# Antibody substitutions against a Sutterellaceae FeoA-like protein

The target was the ferrous iron transporter FeoA-like domain-containing protein from Sutterellaceae.

Target sequence: MSETFTLDKAAIGNELEVVGVHAEGAPEDWEIWLEEIGFTAGEPCVVLQKAALGGDPIAVRIGVSTFALRLVEARCIEVRRRD

Starting antibody Fv, numbered sequentially along each chain: VH: DVQLQESGPSLVKPSQTLSLTCSVTGDSVTSNRRSWIRKFPGNRLEYMGFVRSSGSIYYNPSLKSRISITRDTSKNQYYLDLNSVTTEDTATYYCANRGDAYWGQGTLVTVSA VL: DIVLTQSPATLSVTPGNSVSLSCRASQSVLQKLHWYQQKSHESPRLLIKYALLRESGIPSRFSGSGSGTDFTLSINSVETEDFGMYFCQQGEGELRTFGGGTKLEIK

Co-folded model of the target and the binder:
């Protein structure tokens, strides 16, 4: 069993698996749209890039697509390392 | 199926308050964000404001002194009141939900003497 | 406010040909750019969400691309049912804003 953490804390290049999306304390529509773009349990993802100033936003591959996320949005996504 | 239906007067006189109702079926009015959007003659769309599931509200700053959005969970409805209307408020008014994926059919409101 | 500029204002096309519609944002909206179609006497219909994801039930001839400030809606092999208005909407700001629209009409 792998320890889980939020996507905003992931290192570039680490291969991850989505555990779930939890929008507590965030606008409720963030859970819906994050799931719509592919952040559903079991999906592979990886952080590809972080912006130079402050590391925000981050570029994330989820499935076959790449999206830019704000760190506050990425904080809603629980992940674990794939081993 | 989720449905949204706008209702209210089609003609309002200048200086009066425009009051519209959005009736929601197939979903709870509190389950997601509920918004009001209007389309002016000439095809310009304007986001008027919304109420979140939590009940917190955001109003377009250009309307903030005149607009009120409220809801009634027992009737599964939410409402728009726009005070002190002028002919420039003539538009088709839409209610929408869930990130603006579902829209009502719209209701034309004409402001005229 | 985030201003969205759509071009062209009007696009005339013969059915069967392909078109591209442009939407430019005054500042980055990342990929939070959505496309709507509105035909006469109808409410807006969501076509493309988050710049590139087709909404359920939308024909595959519609596609979206772009990120940041420059976005494109493409319609491959326009059909007669596609004529009408097309609007972009950004969802990055707390206040969502719309572009001025592109009218797609028969040539």
């Amino acid at each position: 069993m792998s320890e889980t953490f939020t996507l905003d804390k992931a290192a570039i290049g680490n291969e991850l698996e989505v555990v779930g999306v939890h929008a507590e304390g965030a606008p409720e529509d963030w859970e819906i749209w994050l799931e719509e773009i592919g952040f559903t349990a079991g999906e592979p993802c990886v952080v590809l890039q972080k912006a130079a100033l402050g590391g925000d936003p981050i570029a994330v591959r989820i499935g076959v697509s790449t999206f830019a996320l704000r760190l506050v949005e990425a904080r809603c996504i629980e992940v674990r390392r794939r081993d | 199926d989720v449905q949204l239906q706008e209702s209210g007067p089609s003609l309002v006189k200048p200086s009066q308050t425009l009051s519209l109702t959005c009736s929601v079926t197939g979903d709870s009015v509190t389950s997601n964000r509920r918004s009001w959007i209007r389309k002016f003659p000439g095809n310009r769309l304007e986001y008027m404001g919304f109420v979140r599931s939590s009940g917190s509200i955001y109003y377009n700053p250009s309307l903030k002194s005149r607009i009120s959005i409220t809801r009634d969970t027992s009737k599964n409805q939410y409402y728009l009141d726009l005070n002190s209307v002028t002919t420039e408020d003539t538009a088709t008014y839409y209610c929408a939900n869930r990130g603006d994926a579902y829209w009502g059919q719209g209701t034309l409101v004409t402001v005229s003497a | 406010d985030i201003v969205l500029t759509q071009s062209p204002a009007t696009l005339s096309v013969t059915p069967g040909n392909s078109v591209s519609l442009s939407c430019r944002a005054s500042q980055s909206v990342l990929q939070k750019l959505h496309w709507y179609q509105q035909k006469s006497h109808e409410s807006p219909r969501l076509l493309i969400k988050y710049a590139l994801l087709r909404e359920s039930g939308i024909p595959s001839r519609f596609s979206g691309s772009g990120s940041g400030t420059d976005f494109t809606l493409s319609i491959n092999s326009v059909e007669t049912e596609d004529f009408g208005m097309y609007f972009c909407q950004q969802g990055e700001g707390e206040l969502r804003t719309f572009g001025g629209g592109t009218k797609l009409e028969i040539k």

All structures, and all calls on whether binding rose, fell or held, were computed rather than measured.

## Light-chain L30Y + K32Y + Y50W

In CDR-L1, Leu30 rested against target Ala68 and Arg70, while Lys32 lay on Trp33 and formed a salt bridge with Glu73. Tyr50 in CDR-L2 touched target Trp33 and Ile37.

In silico, this candidate lowered affinity, so the starting design remained the parent sequence. It could not be placed reliably on the target. Losing the lysine's charge or crowding the site with larger rings may have contributed.

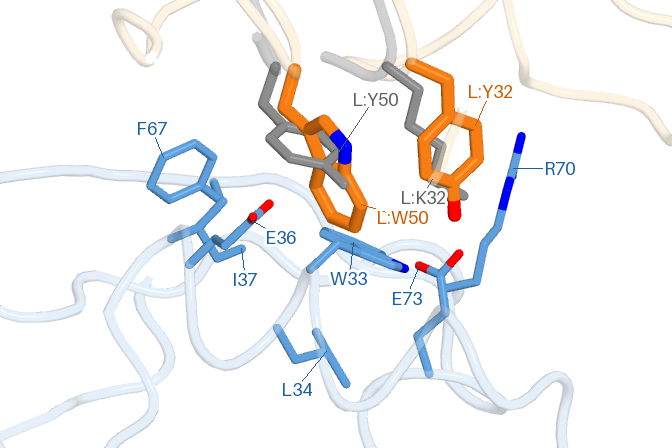
Light-chain Y50W and K32Y, overlaid on the earlier pose near target Trp33, Ile37 and Glu73, with old side chains gray, new ones orange and target residues blue. Throughout, dashed lines are the polar contacts of just the one model drawn; only those that persist from model to model count as bonds in the text.

## Heavy-chain R52K + R98K + light-chain L30I

Heavy-chain Arg52 (CDR-H2) and Arg98 (CDR-H3) only grazed target Glu28 and Ile32, respectively. Light-chain Leu30 lay against Ala68 and Arg70.

Compared with the parent sequence, these substitutions produced looser predicted binding and were dropped. The pose was uncertain. Since every charge was preserved, side-chain shape or hydrogen-bonding geometry may have mattered.

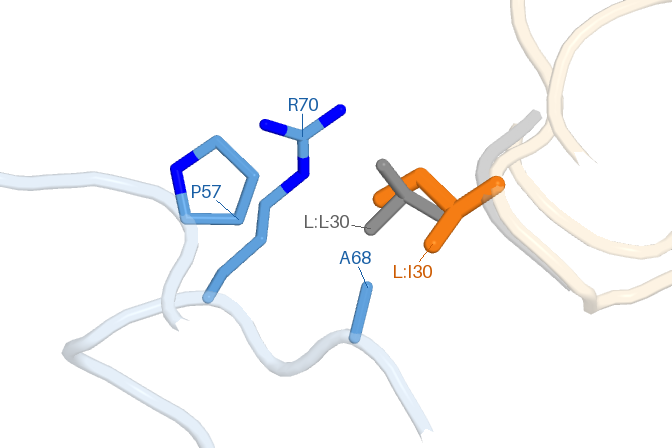
Light-chain L30I beside target Pro57, Ala68 and Arg70.

## Light-chain L30F + Y50K + L52Y

Leu30 contacted target Ala68 and Arg70, Tyr50 covered Trp33 and Ile37, and Leu52 in CDR-L2 brushed Phe67.

The model indicated impaired binding, and the parent sequence stayed. No dependable pose emerged. Trading Tyr50's ring for a charge against a hydrophobic patch was one plausible cost, though it was not tested alone.

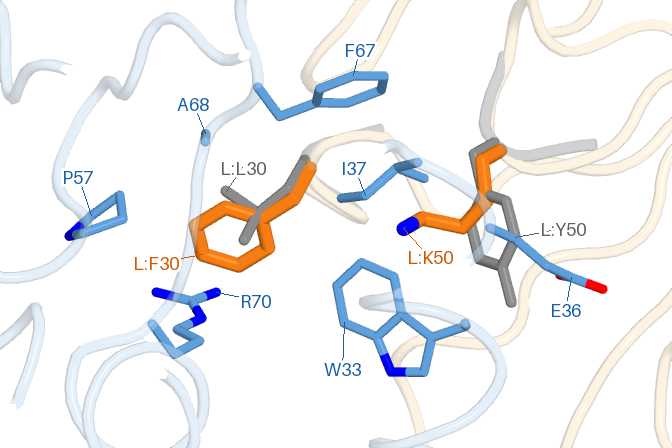
Light-chain Y50K and L30F, overlaid on the earlier pose near target Trp33, Ile37, Ala68 and Arg70.

## Heavy-chain N32H + G99N + light-chain E92D

Heavy-chain Asn32 (CDR-H1) and Gly99 (CDR-H3) had no persistent target contacts. Light-chain Glu92 (CDR-L3) formed a salt bridge with target Arg70 but sat near the similarly charged Glu73.

This candidate was a large predicted improvement and became the parent sequence. His32 grazed target Ile32, and Asn99 brushed Asp29, Ile32 and Glu36. Asp92 kept both the bridge and the nearby like charge, while light-chain Tyr50 gained packing and a hydrogen bond with Glu36. A closer fit along the target's helix seemed plausible, but no single substitution could be credited.

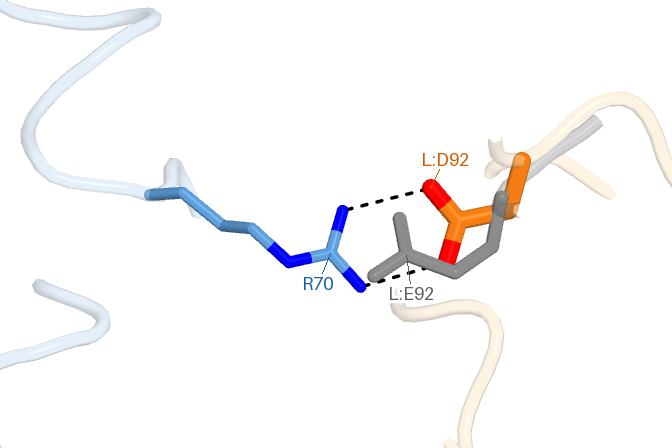
Light-chain E92D beside target Arg70.

## Heavy-chain S54I + light-chain L30I + L53P

Heavy-chain Ser54 (CDR-H2) hydrogen-bonded to target Glu28, partly through backbone. Light-chain Leu30 touched Ala68 and Arg70, and Leu53 (CDR-L2) nestled against Ile37 and Phe67.

Here modelled binding fell sharply, and the candidate was discarded. Its placement was unreliable. Isoleucine lacks serine's hydroxyl, and proline restricts the backbone while offering less reach than leucine, so either could have hurt.

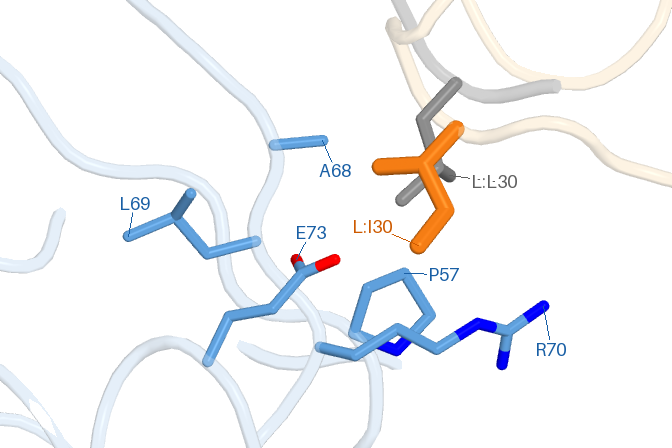
Light-chain L30I near target Pro57, Ala68, Arg70 and Glu73.

## Heavy-chain S54T + light-chain L52H + L53V

Heavy-chain Ser54 hydrogen-bonded to target Glu28. Light-chain Leu52 now rested on Phe67, and Leu53 on both Ile37 and Phe67.

The computed change in binding was a large decrease, leaving the parent sequence in place. No trustworthy pose was found. Threonine retained a hydroxyl, so its loss could not explain this result. A polar histidine and a shorter valine may have covered the hydrophobic patch poorly.

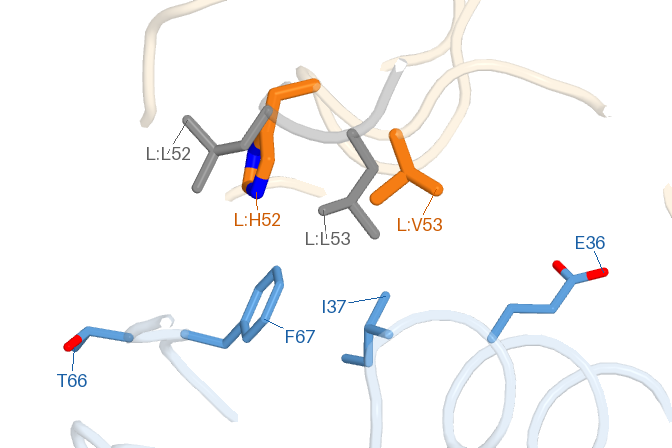
Light-chain L53V and L52H near target Glu36, Ile37, Thr66 and Phe67.

## Light-chain G91L

Gly91 in CDR-L3 made no lasting contact with the target.

In silico, G91L raised affinity, and it was carried forward. Leu91 made no lasting contact either, and heavy-chain Arg52 lost a salt bridge it had in the parent sequence with target Asp29. The contacts did not explain the gain, although replacing glycine might have steadied the loop.

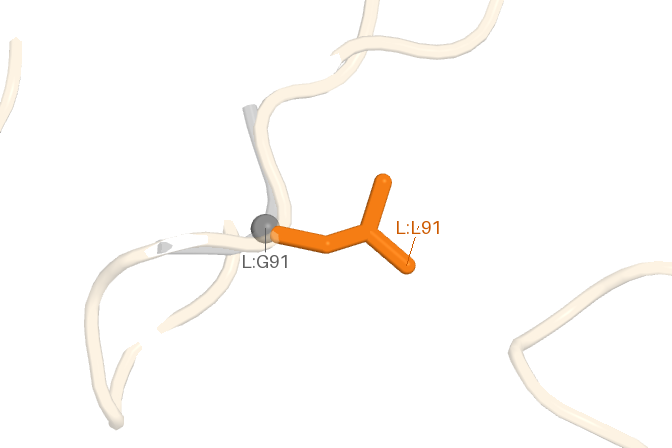
Light-chain G91L, with no target residue close enough to draw.

## Heavy-chain R33Y + N99K + light-chain S28D

Heavy-chain Arg33 (CDR-H1) formed a salt bridge with target Asp29, and Asn99 lightly touched Asp29, Ile32 and Trp33. Light-chain Ser28 (CDR-L1) skimmed Arg70.

Relative to the parent sequence, the candidate gave much looser predicted binding and was set aside. Tyr33 merely packed against Asp29, while Lys99 packed there and made its own salt bridge. Asp28 still only skimmed Arg70, and light-chain Leu30 picked up Pro57. A positive charge supplied from another position apparently did not substitute for Arg33, though the three effects were not separated.

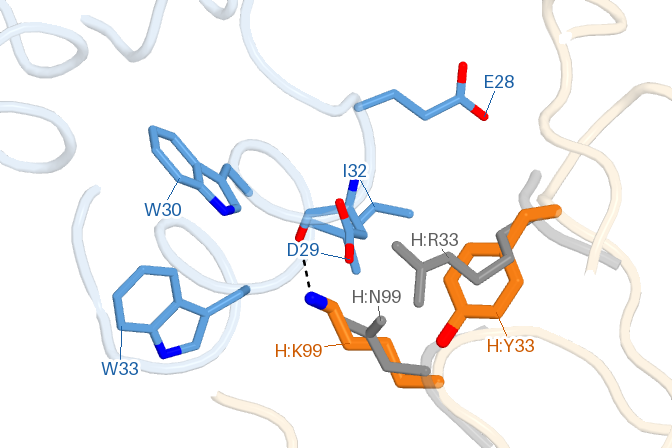
Heavy-chain N99K and R33Y near target Glu28, Asp29, Ile32 and Trp33.

## Light-chain L52F

Leu52 lay against Phe67 on a target strand.

The model returned strongly impaired binding for L52F, so leucine stayed. Phe52 still contacted Phe67, and the contacts alone did not account for the drop. A large, rigid ring may have fitted this spot less comfortably than an aliphatic side chain.

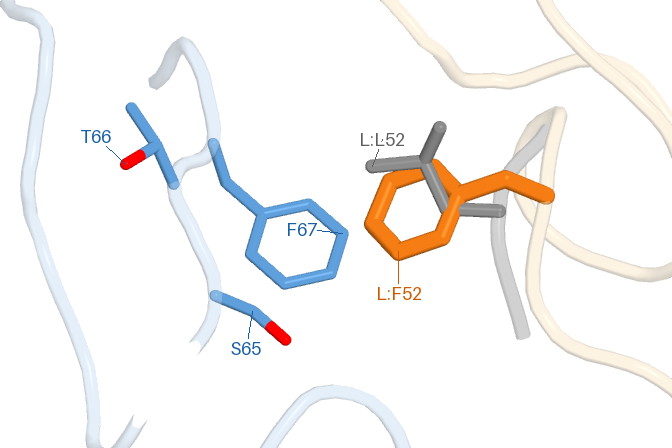
Light-chain L52F beside target Ser65, Thr66 and Phe67.

## Light-chain D92W

Asp92 paired with target Arg70 and sat near Glu73.

D92W was a large predicted regression from the parent sequence and was not kept. Trp92 had no stable target contact. The lost salt bridge was the likely cause, though bulk could also have played a part.

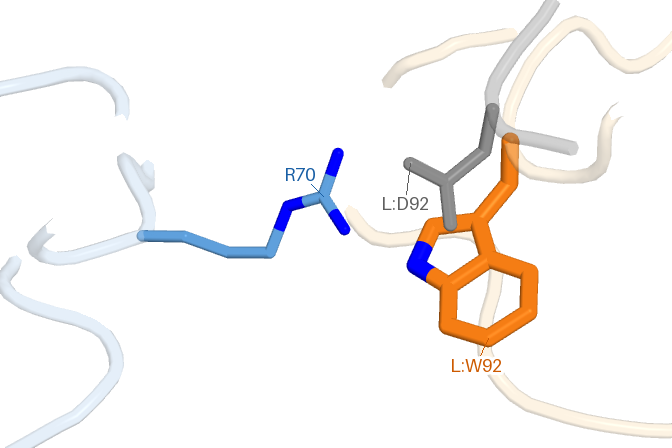
Light-chain D92W near target Arg70.

## Light-chain D92S

This candidate replaced the same Arg70-pairing aspartate with a small, neutral residue.

Here computed binding dropped steeply, and Asp92 was retained. Ser92 did not engage the target, and a new salt bridge between heavy-chain Arg98 and target Glu36 did not compensate. With small and large neutral residues both faring poorly, the negative charge appeared to be what counted, despite Glu73 nearby.

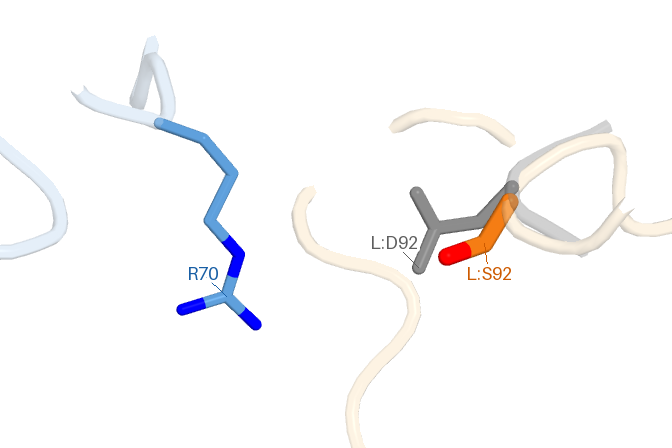
Light-chain D92S near target Arg70.

## Heavy-chain I57T + light-chain S28I + L95P

Heavy-chain Ile57 (CDR-H2) and light-chain Leu95 (CDR-L3) had no consistent target contacts. Light-chain Ser28 just reached Arg70.

Predicted binding increased, and all three substitutions entered the parent sequence. Thr57 and Pro95 remained out of contact, and Ile28 touched Arg70 only faintly. Heavy-chain Ser53 gained a hydrogen bond to target Glu28, hinting at an indirect effect on loop positioning that could not be assigned to one substitution.

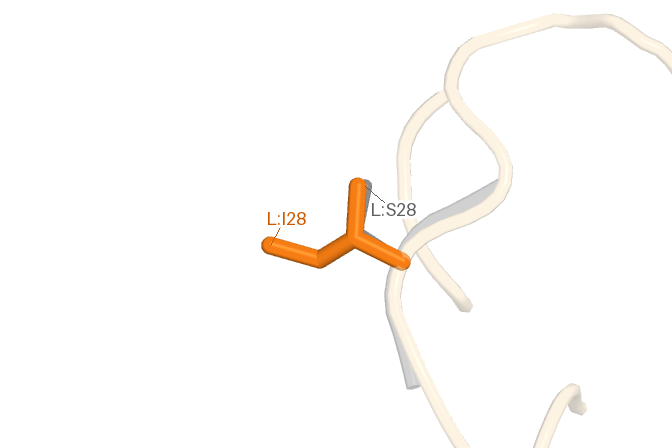
Light-chain S28I, with no target residue near enough to show.

## Light-chain R96H

Arg96 in CDR-L3 formed a salt bridge with target Asp29.

In silico, R96H lowered affinity, so arginine stayed. His96 made no sustained contact. Being shorter and mostly uncharged at neutral pH, histidine probably could not serve as the aspartate's partner.

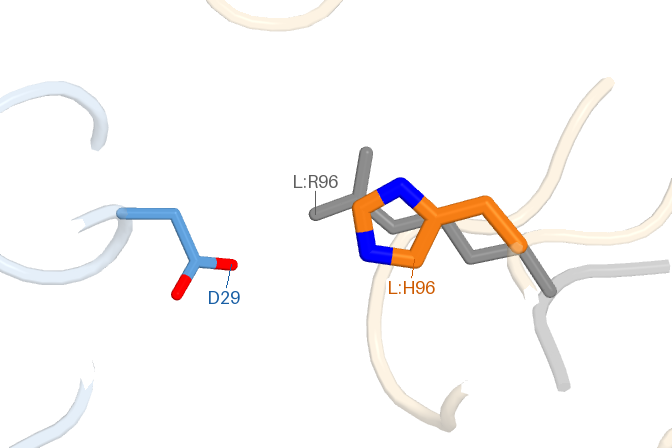
Light-chain R96H near target Asp29.

## Light-chain L52V

Leu52 still rested on target Phe67.

L52V produced roughly equivalent predicted binding, and the parent sequence was left unchanged. Val52 maintained the Phe67 contact. Set beside the phenylalanine result, this suggested that the position tolerated a smaller aliphatic residue better than a larger aromatic one.

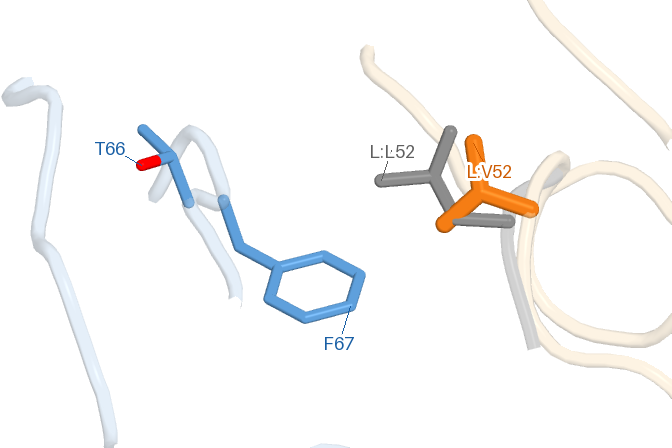
Light-chain L52V beside target Thr66 and Phe67.

## Heavy-chain A101S + light-chain L52V + E55Q

Heavy-chain Ala101 (CDR-H3) and light-chain Glu55 (CDR-L2) made no regular target contacts, while light-chain Leu52 touched Phe67.

The model showed improved binding, and this candidate became the parent sequence. Ser101 grazed target Glu36, Val52 stayed on Phe67, and Gln55 remained out of contact. As L52V had been about neutral alone, the gain probably involved one or both of the other substitutions. Removing a negative charge may have suited this acidic target surface.

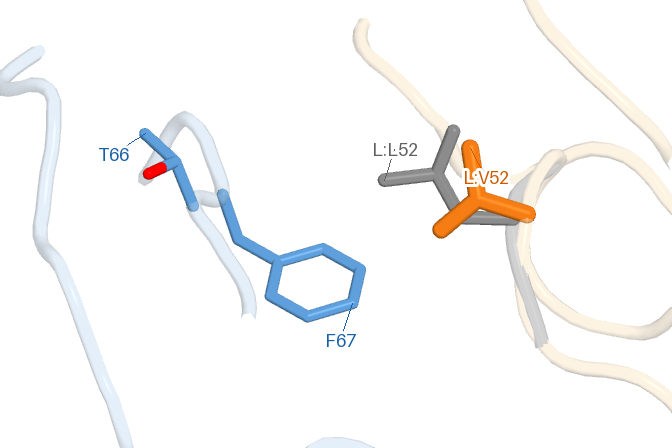
Light-chain L52V next to target Thr66 and Phe67.

## Heavy-chain N99L + light-chain K32R + Y50E

Heavy-chain Asn99 now hydrogen-bonded to the backbone of target Asp29. Light-chain Lys32 lay on Trp33 and bridged to Glu73, close to the positive Arg70. Light-chain Tyr50 covered Trp33, Glu36 and Ile37 and hydrogen-bonded to Glu36.

The candidate was predicted to fall far behind the parent sequence and was dropped. Leu99 packed on Asp29 and Trp33 without the hydrogen bond. Arg32 kept Trp33 but lost Glu73. Glu50 hydrogen-bonded to Trp33 and touched Trp33 and Ile37, but lost Glu36, which it would tend to repel. Light-chain Gln31 also lost its bond to the Thr66 backbone. These polar losses together probably outweighed the new contacts.

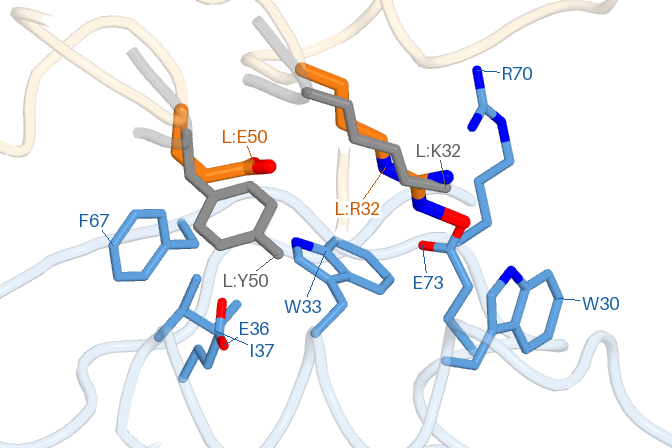
Light-chain Y50E and K32R near target Trp33, Glu36, Ile37, Arg70 and Glu73.

## The final design and what the predictions favored

The best design carried heavy-chain N32H + I57T + G99N + A101S and light-chain S28I + L52V + E55Q + G91L + E92D + L95P. It had a confident modelled interface and was predicted to bind far better than the start.

Final sequence: VH: DVQLQESGPSLVKPSQTLSLTCSVTGDSVTSHRRSWIRKFPGNRLEYMGFVRSSGSTYYNPSLKSRISITRDTSKNQYYLDLNSVTTEDTATYYCANRNDSYWGQGTLVTVSA VL: DIVLTQSPATLSVTPGNSVSLSCRASQIVLQKLHWYQQKSHESPRLLIKYAVLRQSGIPSRFSGSGSGTDFTLSINSVETEDFGMYFCQQLDGEPRTFGGGTKLEIK

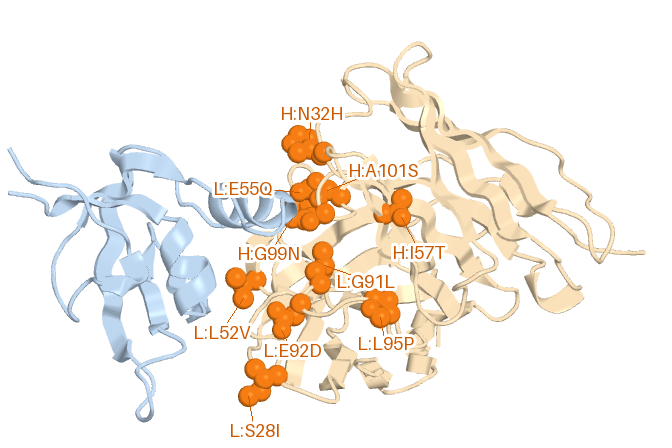
The final complex, with the target pale blue, the binder pale orange and side chains differing from the start as orange spheres.

The predictions favored matching the target's charges. Single substitutions supported an acid at light-chain 92 for target Arg70 and arginine at light-chain 96 for Asp29. The modelled interface also paired heavy-chain Arg33 with Asp29, and light-chain Lys32 and Lys49 with Glu73 and Glu36, respectively.

The target's hydrophobic patch of Trp33, Ile37 and Phe67 suited light-chain Tyr50, Leu53, and leucine or valine at 52, with Leu30 covering Ala68 and Arg70 alongside. Polar side chains completed the fit: heavy-chain Ser53 at Glu28, heavy-chain Asn99 at the Asp29 backbone, and light-chain Gln31 at the Thr66 and Ala68 backbone.

The predictions argued most directly against neutralizing light-chain 92, replacing light-chain Arg96 with histidine, or putting phenylalanine at light-chain 52. Changes at light-chain 30, 32, 50 and 53 and heavy-chain 33 and 54 also fared poorly, though only in combinations. The favored candidates kept the main contacts' chemistry and mostly varied residues at or beyond the interface's edge.